# Shaping a minibinder against a DUF488 protein

A tryptophan is the only aromatic residue in the site considered here, on a bacterial DUF488 domain-containing protein. The site also offers a proline, leucines and a mix of charged side chains. All structures and effects described below are computed predictions, assessed where the proteins meet, and none is measured.

Target sequence: MEEQIELFTIGFTQKNAQKFFETLKKSGVQRVIDTRLNNISQLAGFTKKTDLEYFLKIIGNIEYVHILDLAPTKDILDEYKKNKGDWGVYEKKFLQLLANRKIEKKVSPLLIDGACLLCSEPTPHNCHRRLVAEYLNEKWGNIKICHL

Starting minibinder, 88 residues: QSPLAEMRRFEDALGEIRRAGGSLASSDNARVAARLIAGMKSEKYRERVLEMLRDSDIVIFVSREHRLIVVLNREEADSIARAVEELQ

The two are predicted to dock like this:
Amino acid sequence: MEEQIELFTIGFTQKNAQKFFETLKKSGVQRVIDTRLNNISQLAGFTKKTDLEYFLKIIGNIEYVHILDLAPTKDILDEYKKNKGDWGVYEKKFLQLLANRKIEKKVSPLLIDGACLLCSEPTPHNCHRRLVAEYLNEKWGNIKICHL
Amino acid sequence: QSPLAEMRRFEDALGEIRRAGGSLASSDNARVAARLIAGMKSEKYRERVLEMLRDSDIVIFVSREHRLIVVLNREEADSIARAVEELQ
Repeated sequence: MEEQIELFTIGFTQKNAQKFFETLKKSGVQRVIDTRLNNISQLAGFTKKTDLEYFLKIIGNIEYVHILDLAPTKDILDEYKKNKGDWGVYEKKFLQLLANRKIEKKVSPLLIDGACLLCSEPTPHNCHRRLVAEYLNEKWGNIKICHL
Repeated sequence: QSPLAEMRRFEDALGEIRRAGGSLASSDNARVAARLIAGMKSEKYRERVLEMLRDSDIVIFVSREHRLIVVLNREEADSIARAVEELQ
């Protein structure tokens, strides 16, 4: 019987800071893995990298790491806008990107266990954070995914 | 005893070396890490760690004991992988 890895996901749009951080604390998340291509924009508010890392530490004693290999490329994002938000095209290209990068060989199961994948979208349906979680589970086979 | 506990032991050793300011490209430090890999009873997880070290440009581990993200570059990963081969 293999040990189960617990992996969470969260998005920050349509959540104020209180809701966002309380959700993370209540879930028992130990680490946030930032999967964004851009996390330093002044428009990010409380999710700007330096502020987010600080708030995670003081509010919940939660670790923060930004892993660019889990982010889409600028080309994939630009194409998505050009194709009027065609998720099918985005999904196919992003899954191929993860496979080409071999991300399952770049991160340990201990890094993923108790972690929460962060992106901006309010729900996981049309968000790359869901695709990362499902890709890792397909490769490893022992992940419980919880969308916050 | 469990495979994740063996991985934790290995990753905490990486963290201890990094926290002490040591380089995993150093043959002495790489050998410490290599002995922990070679001693893993879980063949599946031992092979997985070796694949990570050989097949990736950047490998990311975590030391939970030291609360430290341990990122290995190619040189460091190669040093450990080479040290494992030398133990065989």

In the starting model, the binder's first strand pairs with the target's backbone through hydrogen bonds from I60 to target K106 and S108. Binder helices 1 and 3 lie against the surrounding surface. Each round makes one mutation in the binder and compares the result with the incumbent, the best design so far.

## Round 1: A5→G

A5, in helix 1, has no consistent contact with the target. Does removing its methyl group matter?

Prediction: Binding is much weaker in the computation, which finds no reliable bound arrangement. Contacts do not explain this, but glycine's flexibility may destabilize the helix.

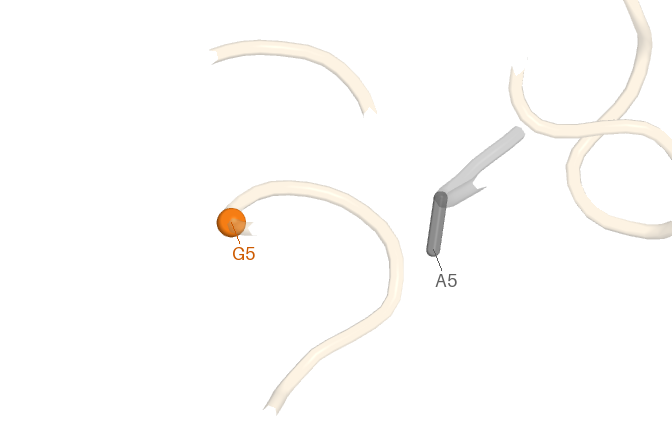
Binder mutation A5→G, with the old side chain gray and the new orange; target residues, blue in close-ups, are too distant to appear here. Throughout, dashed lines are the polar contacts of just the one model drawn; a bond that most other predictions lack is treated as absent in the text.

## Round 2: M52→Q

M52, in helix 3, rests against target K105, V107 and S108. Can glutamine, of similar length, take its place?

Prediction: The predicted loss is large, and the binder cannot be placed with confidence. A polar amide probably suits this spot less than methionine's nonpolar chain.

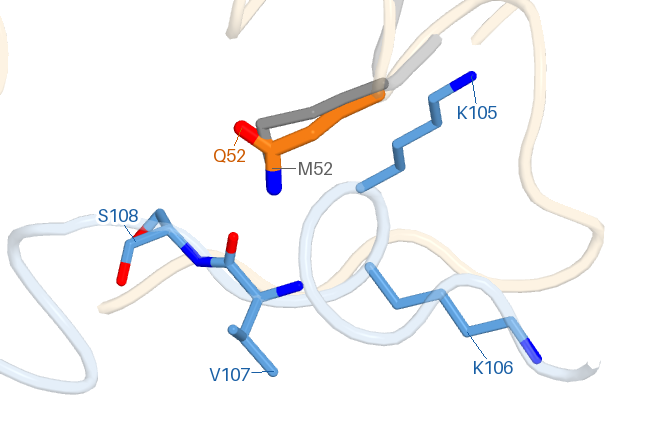
M52→Q beside target K105, K106, V107 and S108.

## Round 3: M52→E

Among the target residues that M52 touches is the positively charged K105. What does a glutamate do here?

Prediction: Predicted binding is far weaker, with no dependable model of the complex. Stripping water from the carboxylate likely costs more than any attraction to the lysine repays.

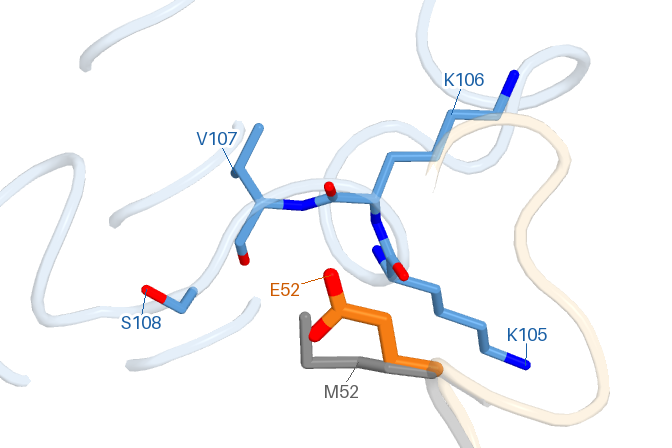
M52→E with target residues K105 through S108.

## Round 4: S56→K

S56, in a binder loop, hydrogen-bonds to the backbone of target K105. How does lysine compare?

Prediction: A large predicted loss follows, leaving the binder's position uncertain. A long, positive side chain may be crowded or repelled beside target K105 and K106.

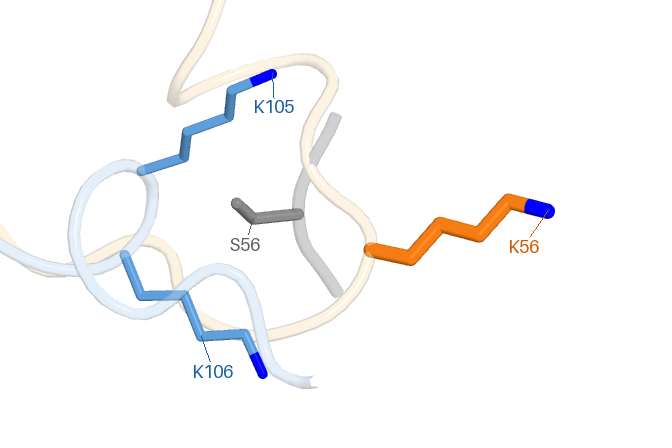
S56→K near target K105 and K106.

## Round 5: V59→A

V59, in strand 1, only grazes target K105 and K106. What happens when it shrinks to alanine?

Prediction: Predicted binding is stronger, and this variant becomes the incumbent. A59 just brushes target K106, but binder D57 now forms a salt bridge with that lysine and binder I58 settles against it. Binder R67 gains contact with target E63, while S56 loses its hydrogen bond to target K105. The smaller side chain may let its neighbors fit more closely.

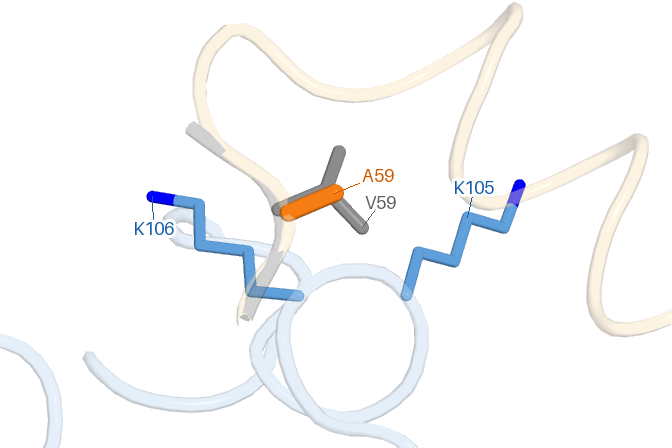
V59→A alongside target K105 and K106.

## Round 6: P3→Y

P3, at the start of helix 1, makes glancing contact with target E3. What is the effect of tyrosine?

Prediction: Modelled binding is much weaker, and no convincing complex emerges. So slight a contact explains little; proline may instead help shape the beginning of the helix.

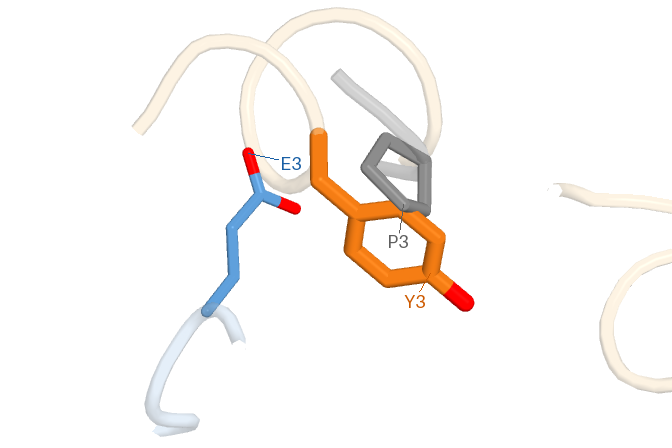
P3→Y next to target E3.

## Round 7: S2→K

S2, in the loop before helix 1, hydrogen-bonds to target E3. How does a positive charge fare opposite this glutamate?

Prediction: Predicted binding is about the same, so the incumbent keeps S2. K2 scarcely reaches target E3, and binder I58 loses contact with target K106. A mobile lysine near the chain's end may simply remain in water.

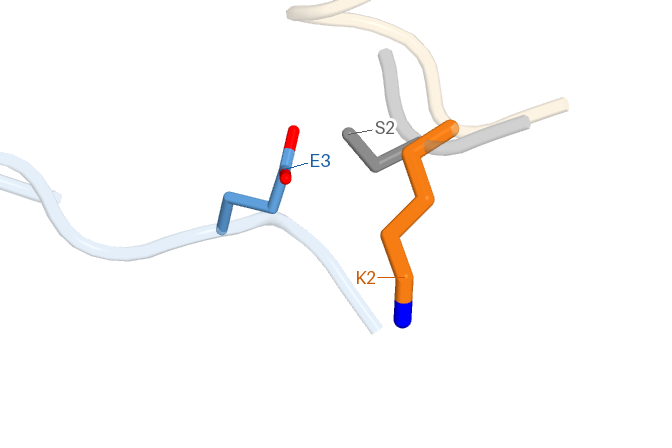
S2→K with target E3.

## Round 8: M52→D

M52 spans target K105, V107 and S108 from helix 3. What follows from substituting the shorter, acidic aspartate?

Prediction: The result is a large predicted loss, without a trustworthy placement of the binder. Aspartate presumably shares glutamate's cost of burying a charge and has less reach.

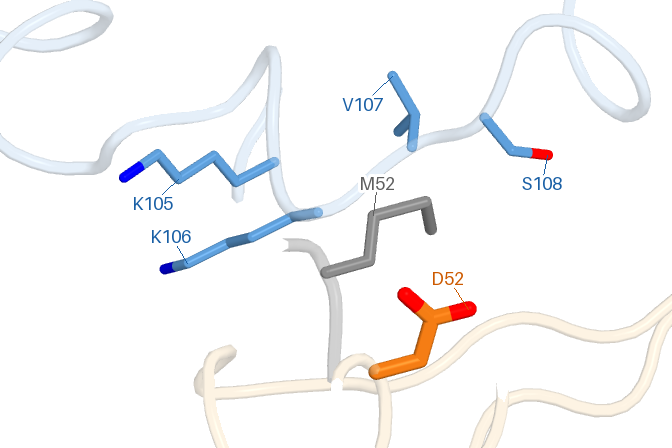
M52→D beside target K105, K106, V107 and S108.

## Round 9: L4→H

L4, in helix 1, leans on target E3 and hydrogen-bonds to it through the binder's backbone. Can histidine fill this role?

Prediction: Predicted binding is far weaker than the incumbent's. The bound geometry is too uncertain to supply new contacts, so the cause remains unclear.

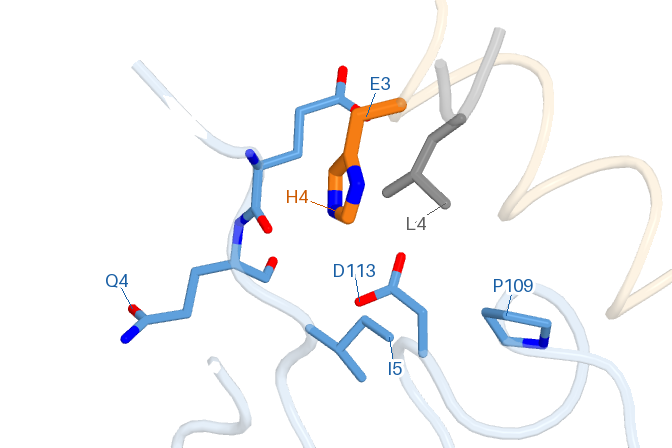
L4→H among target E3, Q4, I5, P109 and D113.

## Round 10: L4→K

The target residue that L4 touches, E3, is acidic. What does lysine do at this binder position?

Prediction: There is a predicted loss, and L4 stays. K4 touches target E3 and L110, hydrogen-bonds to the backbone of target Q4 and forms a salt bridge with target D113. Other contacts appear elsewhere, but the bridge from binder D57 to target K106 disappears. The added polar contacts may not repay the cost of dehydrating and immobilizing lysine.

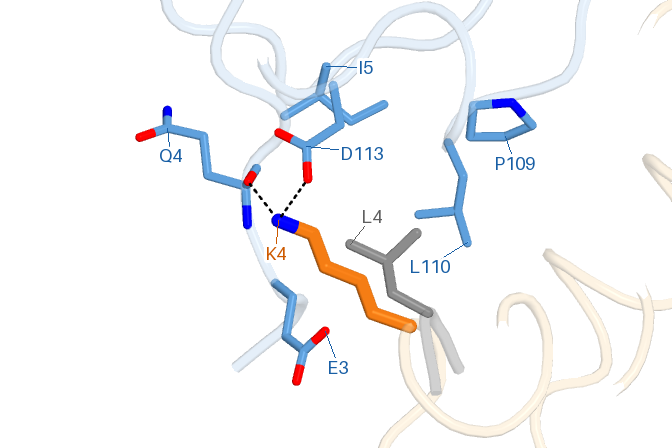
L4→K with target E3, Q4, L110 and D113 among the residues drawn.

## Round 11: I58→E

I58, in the loop before strand 1, lies against target K106. What comes of exchanging this hydrophobic residue for an acid?

Prediction: The exchange brings a predicted gain and joins V59→A in the incumbent. E58 only skims target K106, and the new salt bridge is elsewhere, between binder R67 and target E63. Glutamate may suit a partly exposed position near a lysine even without pairing directly.

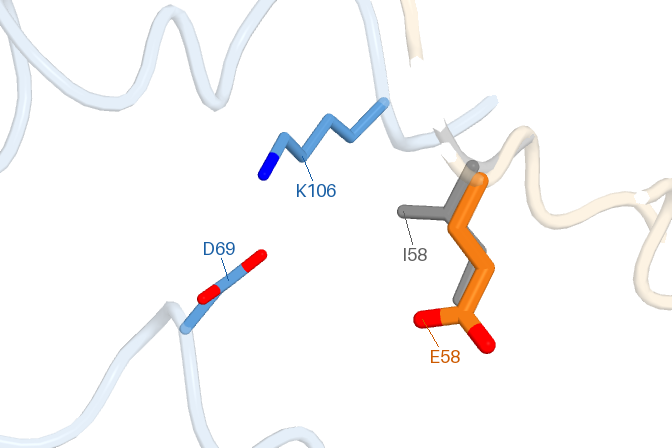
I58→E near target D69 and K106.

## Round 12: M52→R

In the new incumbent, M52 still contacts target K105, V107 and S108. How does the long side chain of arginine compare?

Prediction: Computed binding is much weaker, and the model offers no assured way for the proteins to meet. Arginine probably buries a charge, with the added burden of repulsion from target K105.

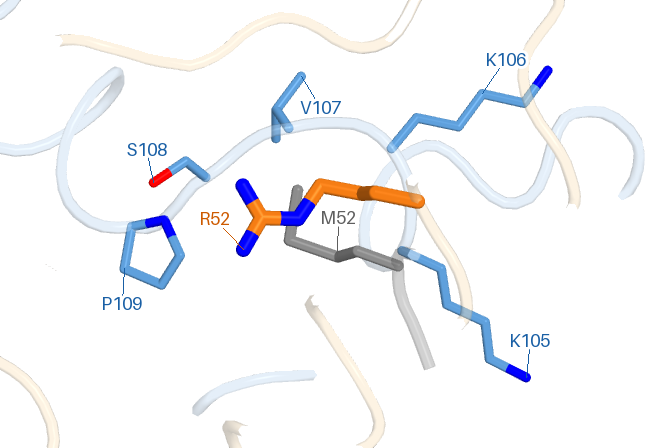
M52→R with target residues K105 through P109.

## Round 13: R67→H

R67, in strand 2, hydrogen-bonds to the backbone and side chain of target N61. It also rests on target E63 and forms a salt bridge with it. What happens with histidine?

Prediction: Predicted binding is essentially unchanged, and the incumbent retains R67. H67 keeps only a faint contact with target E63. Arginine's polar interactions therefore seem to add little, perhaps because water competes for the same partners.

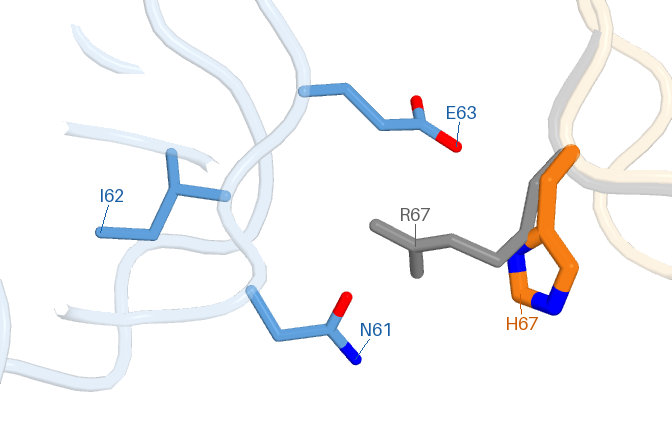
R67→H beside target N61, I62 and E63.

## Round 14: M52→F

Phenylalanine is nonpolar, like M52. How does it fare against methionine's target partners, K105, V107 and S108?

Prediction: It causes a large predicted loss. F52 reaches the same residues, but binder M7, D55 and S56 lose close contact with target P109, K105 and K106, respectively. The rigid ring may push the surrounding interface apart.

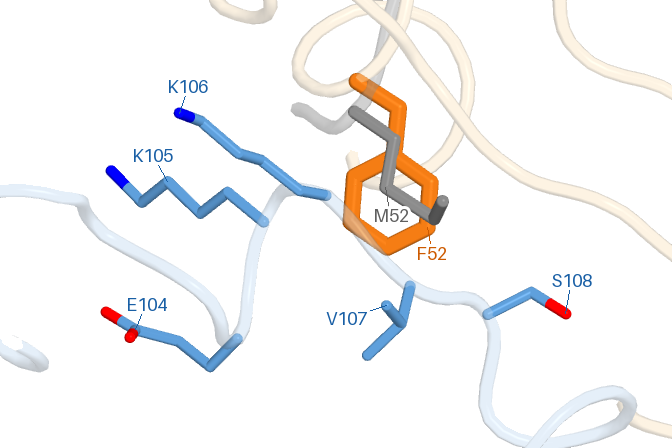
M52→F with target residues E104 through S108.

## Round 15: L4→H

L4 still touches target E3 and keeps its backbone hydrogen bond to it. What does histidine do now that the incumbent carries I58→E?

Prediction: Predicted binding holds roughly level, so L4 remains. H4 preserves those contacts, adds a hydrogen bond to target E3 and reaches target L110, while binder M7 loses contact with target P109. Only I58→E separates this variant from that of round 9, suggesting that it makes the interface more tolerant, though the contacts do not show how.

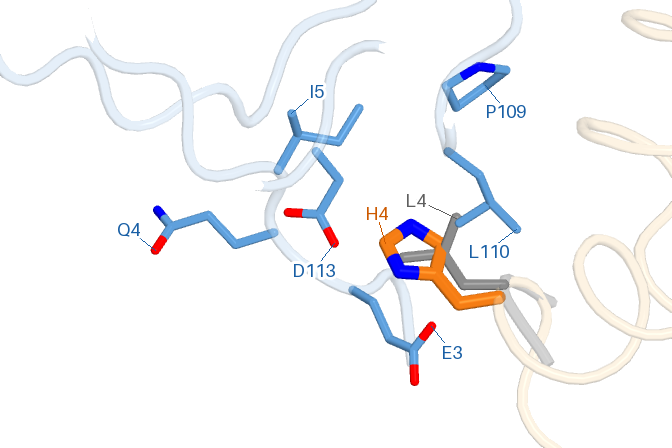
L4→H amid target E3, Q4, I5, P109, L110 and D113.

## Round 16: M52→W

M52 sits against target K105, V107 and S108. What is the effect of tryptophan, the largest side chain?

Prediction: Modelled binding is far weaker. W52 keeps those partners, adds target P109 and hydrogen-bonds to the backbone of target K105, a residue that also gains bonds from binder E51 and S56. However, binder M7 and R48 come away from target P109, and binder D55 no longer lies against the lysine. As with phenylalanine, bulk seems to displace the neighbors.

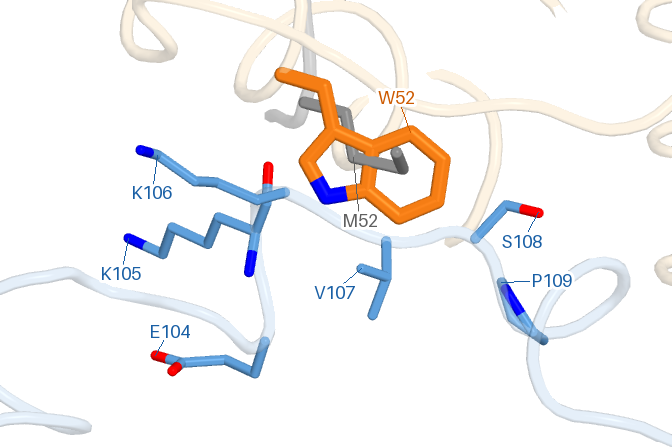
M52→W with target residues E104 through P109.

## Round 17: R48→I

R48, in helix 3, lies across target P109 and W140, the site's tryptophan. How does isoleucine compare?

Prediction: Predicted binding is stronger, and the mutation enters the incumbent. I48 touches the same pair. Elsewhere, binder L4 gains contact with target D113, and binder R67 loses its salt bridge to target E63. A compact hydrocarbon probably covers the proline and indole rings without the cost of bringing a charge along.

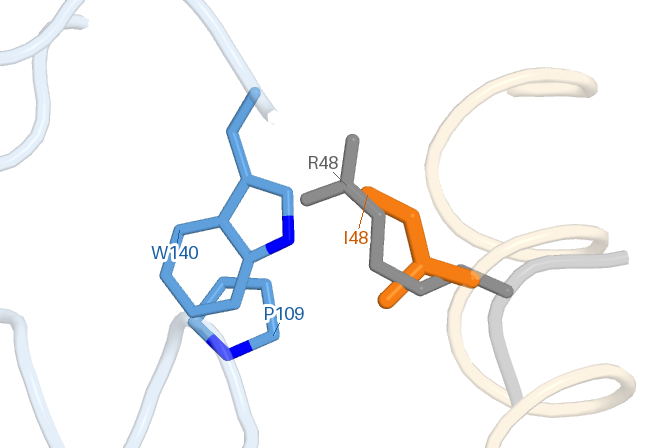
R48→I against target P109 and W140.

## What this target wants

The best design carries R48→I, I58→E and V59→A, and its predicted binding is much stronger than the starting design's, with a confidently modelled interface.

Final sequence: QSPLAEMRRFEDALGEIRRAGGSLASSDNARVAARLIAGMKSEKYREIVLEMLRDSDEAIFVSREHRLIVVLNREEADSIARAVEELQ

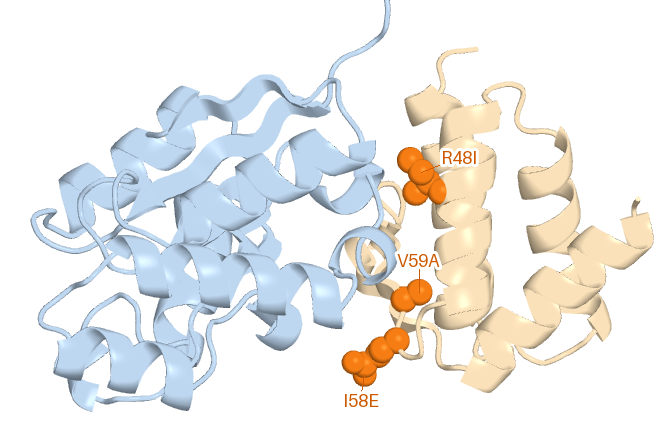
The whole final complex, with the target pale blue, the binder pale orange and side chains that differ from the start as orange spheres.

The predictions favor a paired strand surrounded by closely fitting nonpolar side chains. Binder I60 supplies the backbone hydrogen bonds to target K106 and S108, while M7, I60 and V62 together cover target P109, L110 and L111. Binder K44, D55 and R64 add salt bridges to target E2, K105 and D113, respectively. None of these binder positions is varied, so their roles rest on the modelled structure alone.

Among the tested binder positions, the predictions favor slender, flexible methionine at 52, a compact hydrophobic residue at 48 facing target P109 and W140, a small residue at 59, and glutamate at 58 near target K106. Positions 2 and 67 tolerate the replacements tried. Leucine is the safest choice at 4, where histidine's effect depends on the rest of the sequence.

The predictions disfavor polar, charged or aromatic replacements at 52, lysine at 4 or 56, glycine at 5 and tyrosine at 3. Extra contacts alone do not ensure a predicted gain: a side chain also needs to leave its neighbors well seated on the target.